Designing a small binder for a bacterial plasmid stabilization protein

The surface covered by this 64-residue binder spans helices, strands and loops of a plasmid stabilization protein, with nonpolar side chains lying among charged ones. All structures and outcomes here come from a structural model: plausible predictions that no experiment has checked.

Target sequence: MKFRIEKSFARDVDKIYDKRVLKKLRTIISMFEKVETIYEIPHVKKMEGYNTYYRIKISDYRLGIEMISTKEAILVRFLHRKDIYKYFPRKKQK

Starting binder: MSYDEKFENFPEAARRVVRELPGKSREEKYRAFRRLIEKAEPGLSDRTYHKLFDIFADVAEDAQ

Modelled complex:
Amino acid sequence: MKFRIEKSFARDVDKIYDKRVLKKLRTIISMFEKVETIYEIPHVKKMEGYNTYYRIKISDYRLGIEMISTKEAILVRFLHRKDIYKYFPRKKQK
Amino acid sequence: MSYDEKFENFPEAARRVVRELPGKSREEKYRAFRRLIEKAEPGLSDRTYHKLFDIFADVAEDAQ
């Protein structure tokens, strides 16, 4: 599966110093190279109220994903579980 | 359009460096990665570029 990142993801990752979290993130990103669908990645869930937004649970963090096609993903945010739903996909949905 | 500007920049830059510079040191690969990426994604700190390189270069190495 093809994937890219947003600058917001890069900035989120810069704030994380826990090497164990970063290692787990790397493992998940390695799966993007190999899978045909996002549903093959463990702990993935579709964001309620959206057609193209998913999150992947990684320890206490959440990886925010936008699927721009069935074969192409954008890594948008990587935030603590307390924060991800405030800022991803963009605003909290009612 | 932010998606187009960031399209393929970090993962593709890392894949290219890993593929094209086999046998080079980690630091030499980082410098090549940095040259490719900073035109498309300016304004990040060296620490941020290096963290992203570490992640995506390791991913690319494992995929070979």

The binder's third helix sets L52, I55, F56 and V59 against the target, while F10 and P11 in its first helix meet the strand at target F3, R4 and I5. Mutations are always in the binder. Each design is made from the incumbent, the best so far, and replaces it only if predicted to bind better.

Problem. What follows from F to Y at position 7, P to K at 42 and L to R at 52?

Solution. Predicted binding is far weaker, and the model cannot place the binder reliably. L52 packs on target I5 and A10, a nonpolar spot that probably suits charged arginine poorly, though the other mutations may contribute.

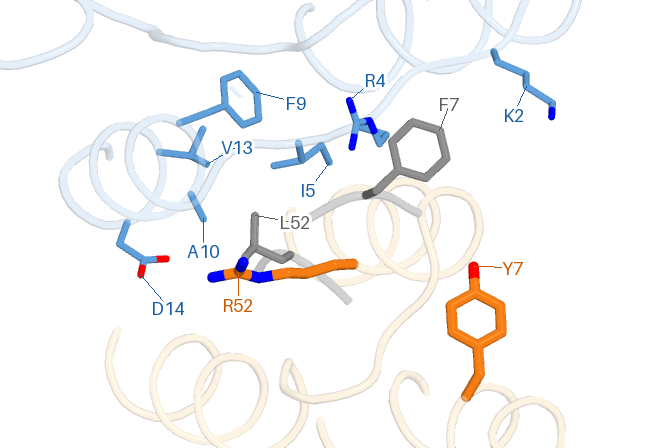
L to R at 52 and F to Y at 7 near target I5 and A10, with old side chains gray, new ones orange and target residues blue. Each close-up shows one of several predicted models, with close polar atoms joined by dashes; the text goes by what most predictions agree on, which may be fewer bonds.

Problem. What about E to R at position 8, R to E at 15 and E to Q at 41?

Solution. Predicted affinity falls. Two salt bridges disappear, from binder R15 to target E33 and from binder E41 to target K7. Glutamate at 15 would be expected to repel its former partner, and neutral Q41 only grazes the target.

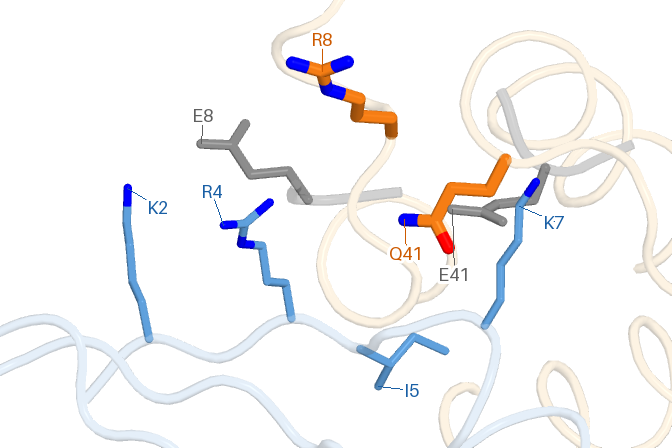
E to Q at 41 and E to R at 8, with target R4, I5 and K7.

Problem. Do Y to E at position 3 and K to R at 6 matter?

Solution. The pair is predicted to be neutral. Neither loop position has a firm hold on the target before or after.

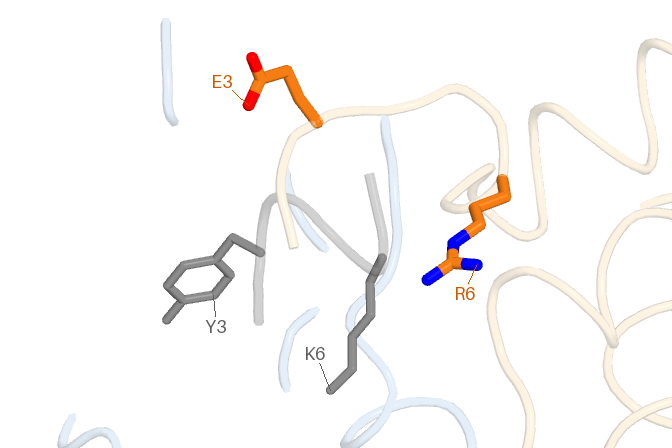
Y to E at 3 and K to R at 6, overlaid, with no target residue close enough to draw.

Problem. How does the binder take K to R at position 6, L to K at 44 and F to W at 56?

Solution. The predicted effect is strongly negative, with no dependable pose. Binder F56 nestles among target F3, I5 and I29, where tryptophan may be too large. The new charge at 44 is another suspect.

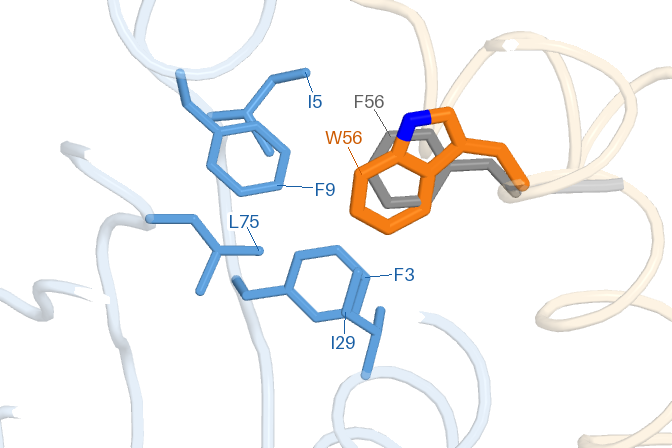
F to W at 56, with target F3, I5, F9, I29 and L75.

Problem. What comes of F to R at position 7, R to E at 15 and I to F at 55?

Solution. The combination is predicted to weaken binding. Binder F55 reaches target L25 and I29 as well as R26, but binder R15's salt bridge goes and V59 slips off target S30 and E33. Those losses may outweigh the gain.

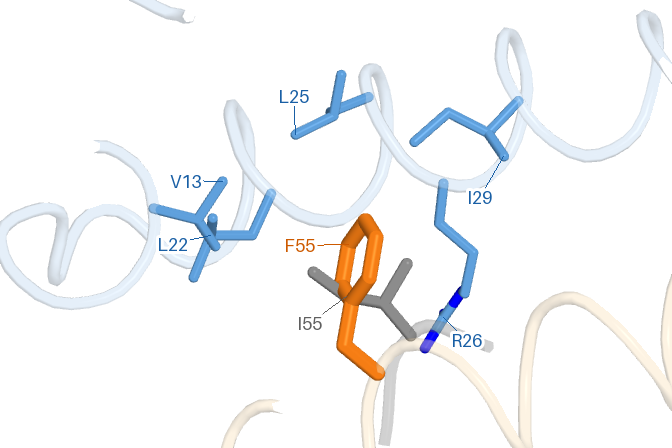
I to F at 55, with target L25, R26 and I29.

Problem. And R to F at position 15 with V to I at 59?

Solution. Predicted binding is weaker, and the pose is uncertain. Phenylalanine cannot replace the salt bridge to target E33, and isoleucine may crowd target I29 and S30.

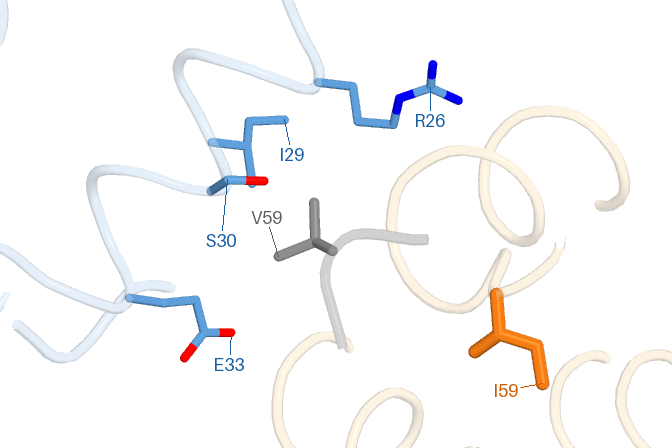
V to I at 59, overlaid on the earlier pose beside target I29, S30 and E33.

Problem. What do L to W at position 52 and I to L at 55 do?

Solution. Together they are predicted to be deleterious. W52 adds target F9 and L55 adds target L25 and I29, but binder P42 loses its backbone hydrogen bond to target K7. Extra packing does not guarantee a better fit; the bulky tryptophan may displace its neighbours.

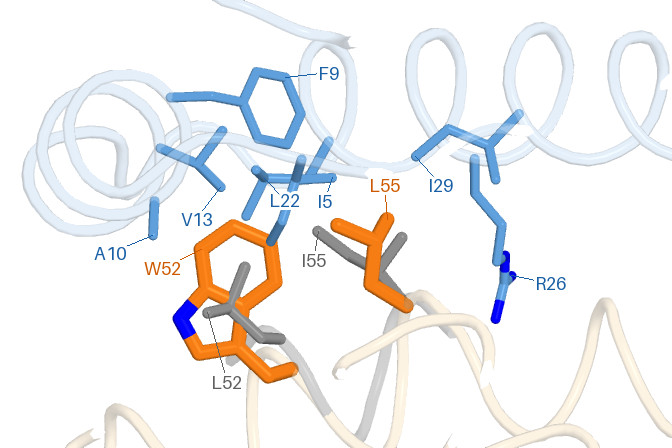
L to W at 52 and I to L at 55, with target I5, F9, A10 and I29.

Problem. Suppose Y to E at position 3 and K to R at 6 come with F to Y at 7?

Solution. Predicted affinity is essentially unchanged. None of the three holds a steady contact, and a new salt bridge from binder D62 to target R26 brings no evident gain.

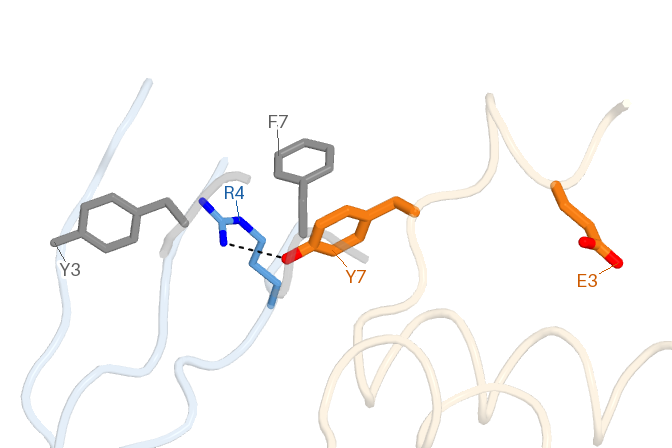
Y to E at 3 and F to Y at 7, overlaid near target R4.

Problem. What results from P to M at position 11, I to T at 55 and D to N at 62?

Solution. Predicted affinity falls sharply, leaving no trustworthy pose. Binder P11 rests on target F3 and R4, and I55 on target R26. Losing proline's compact ring or making 55 polar could each disrupt that packing.

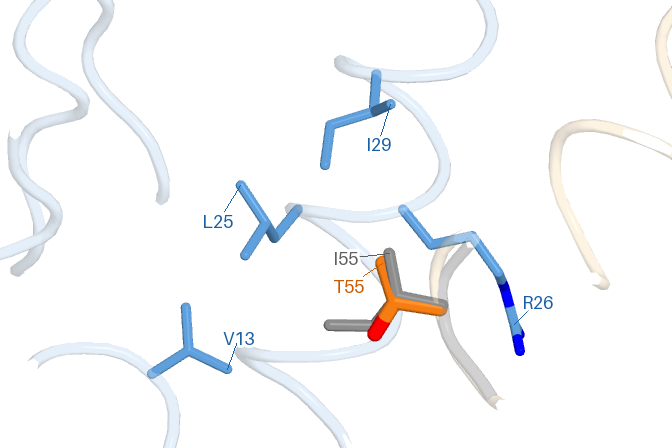
I to T at 55, overlaid on the earlier pose beside target L25, R26 and I29.

Problem. How do Y to F at position 3 and D to N at 58 fare?

Solution. The predicted effect is negative, and the binder's placement is unclear. Y3 has no steady contact to lose, whereas D58 pairs with target R26, so the missing charge may matter in this design.

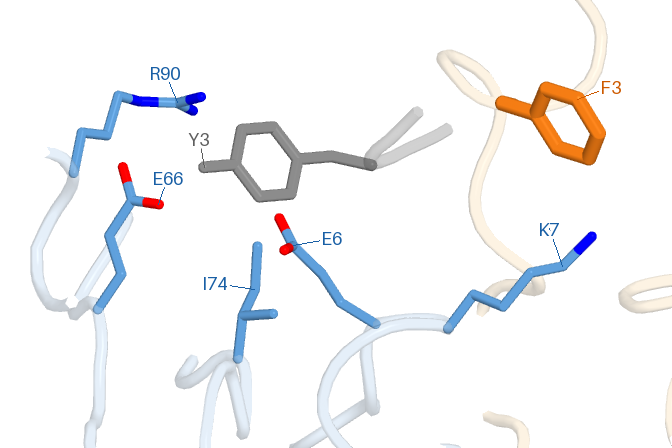
Y to F at 3, overlaid on the earlier pose near target E6, K7 and I74.

Problem. What happens with F to Y at position 7 and V to A at 59?

Solution. Predicted binding is stronger, and this design becomes the incumbent. Y7 now meets target I5, and A59 keeps target I29 and S30. Binder F56 gains target F9, D62 pairs with target R26, and A63 reaches target K34. Since tyrosine made no difference earlier, the smaller alanine plausibly helps by letting the helix settle closer.

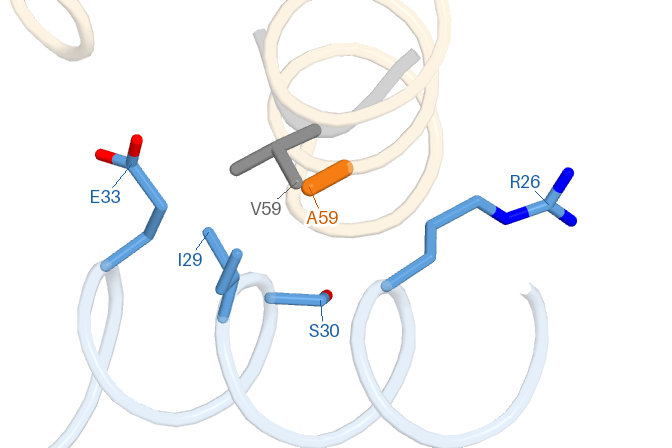
V to A at 59, with target I29, S30 and E33.

Problem. What of E to V at position 5 and P to L at 11?

Solution. They are predicted to weaken binding greatly, and no reliable pose emerges. Binder E5 has no lasting contact, which points to the proline's fit against target F3 and R4 as the likelier loss.

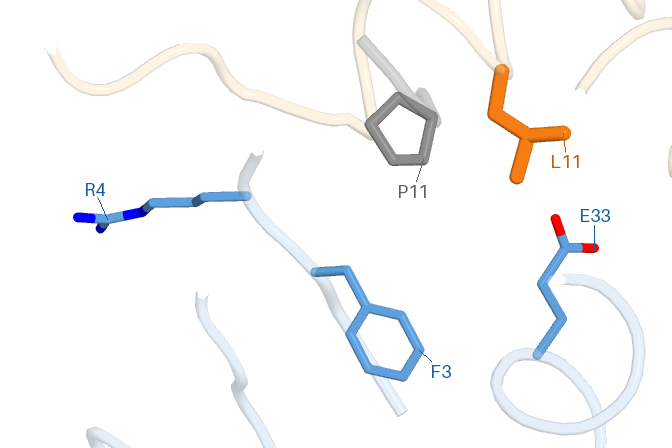
P to L at 11, with target F3, R4 and E33.

Problem. What does I to L at position 55 do alone?

Solution. Predicted affinity rises, giving a new incumbent. Isoleucine packs only on target R26, while leucine also reaches target F9, L25 and I29. Branching farther from the backbone apparently suits this nonpolar patch, and the result casts suspicion on W52 in the earlier pairing.

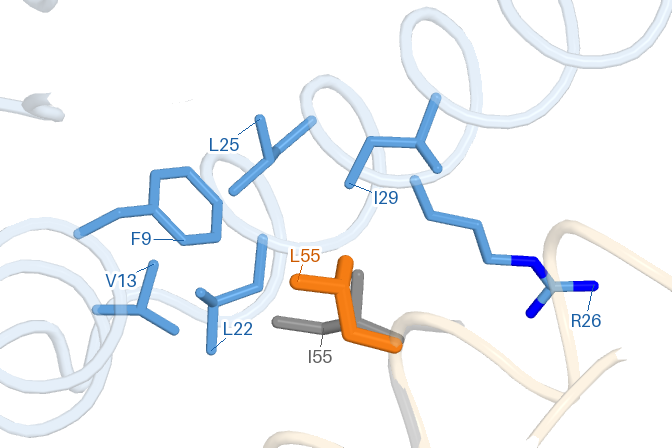
I to L at 55, with target F9, L25, R26 and I29.

Problem. How about F to Y at position 56?

Solution. This mutation is predicted to be highly deleterious, leaving the pose unresolved. Binder F56 sits among target F3, I5, F9, I29 and L75. The added hydroxyl probably finds neither room nor a hydrogen-bond partner there.

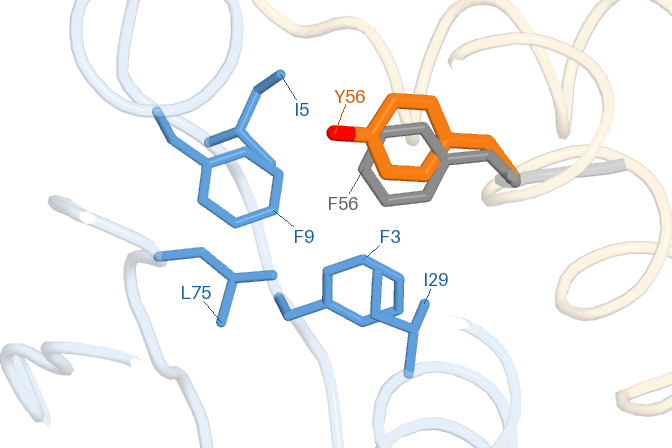
F to Y at 56, with target F3, I5, F9, I29 and L75.

Problem. What follows from Y to F at position 7, P to D at 11 and D to E at 62?

Solution. Predicted binding is much weaker, with no credible placement. All three positions touch the target, so blame is uncertain, but aspartate at 11 would put a charge against nonpolar target F3 and I5.

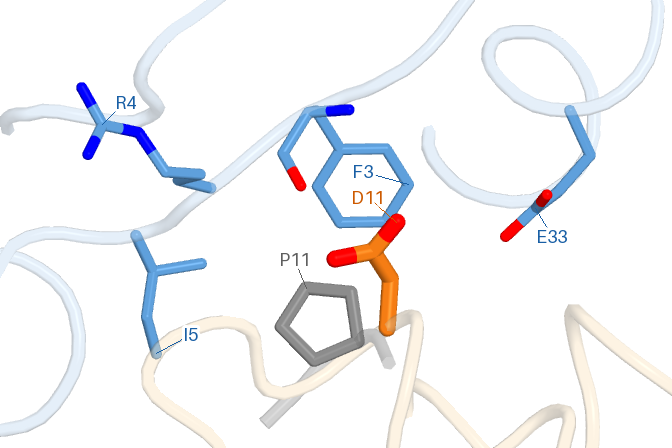
P to D at 11, with target F3, R4, I5 and E33.

Problem. And D to N at position 4, E to S at 8 and L to F at 52?

Solution. The set is predicted to strengthen binding and becomes the incumbent. The pose shifts, with binder L55 and F56 leaving target F9. S8 forms a backbone-to-backbone hydrogen bond with target I5, and F52 covers target V13 as well as A10. Either could help; N4 makes no steady contact.

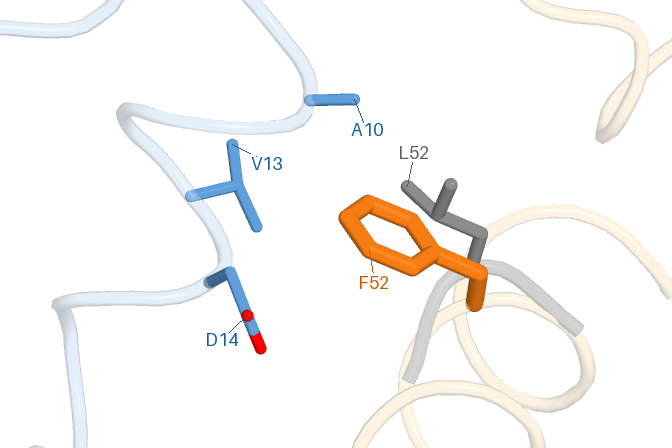
L to F at 52, with target A10, V13 and D14.

Problem. What comes of T to K at position 48 and D to G at 58?

Solution. The predicted effect is positive, and both are kept. K48 replaces a hydrogen bond to target D14 with a salt bridge. Binder D58 by now only brushes target R26, so glycine probably sacrifices little, and binder D62 pairs with that arginine instead.

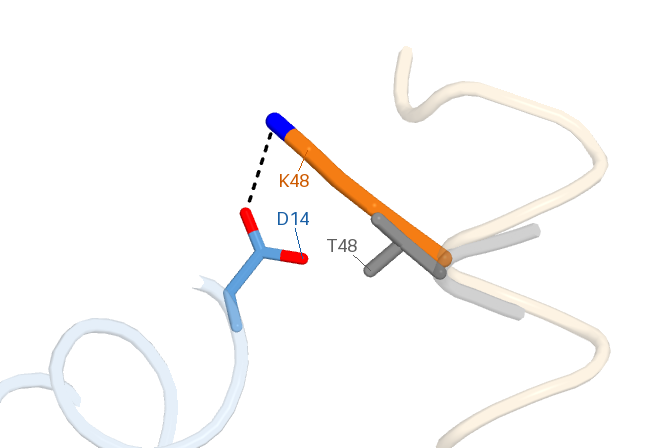
T to K at 48, with target D14.

This last design is the best overall, with far stronger predicted binding than the start and a confidently modelled interface. It carries N4, Y7, S8, K48, F52, L55, G58 and A59.

Final binder: MSYNEKYSNFPEAARRVVRELPGKSREEKYRAFRRLIEKAEPGLSDRKYHKFFDLFAGAAEDAQ

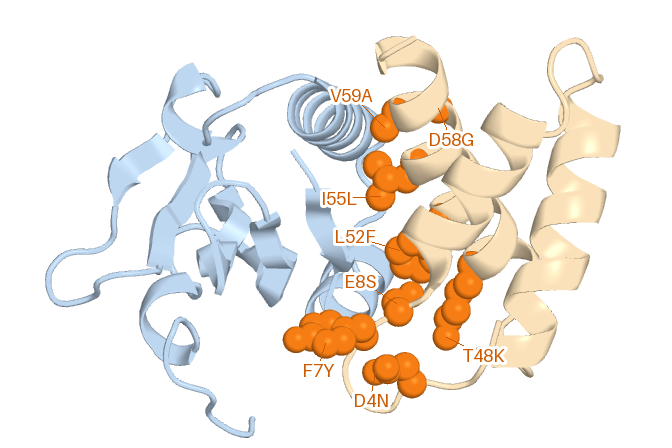
The final complex, target pale blue and binder pale orange, with side chains changed from the start as orange spheres.

The predictions favor a closely fitted nonpolar core: binder F56 on target F3, I5 and I29, L55 on target L25, R26 and I29, F52 on target A10 and V13, P11 on target F3 and I5, and a small residue at 59. Around it they favor complementary charges, with binder R15, K48 and D62 facing target E33, D14 and R26 respectively. Binder K51 bonds to the target backbone, as does the loop around S8.

The clearest thing to avoid is a hydroxyl on the ring at 56. Designs that replace P11 or R15, or put tryptophan at 52 or 56 or arginine at 52, also have weaker predicted binding, though each carries other mutations that may share the blame.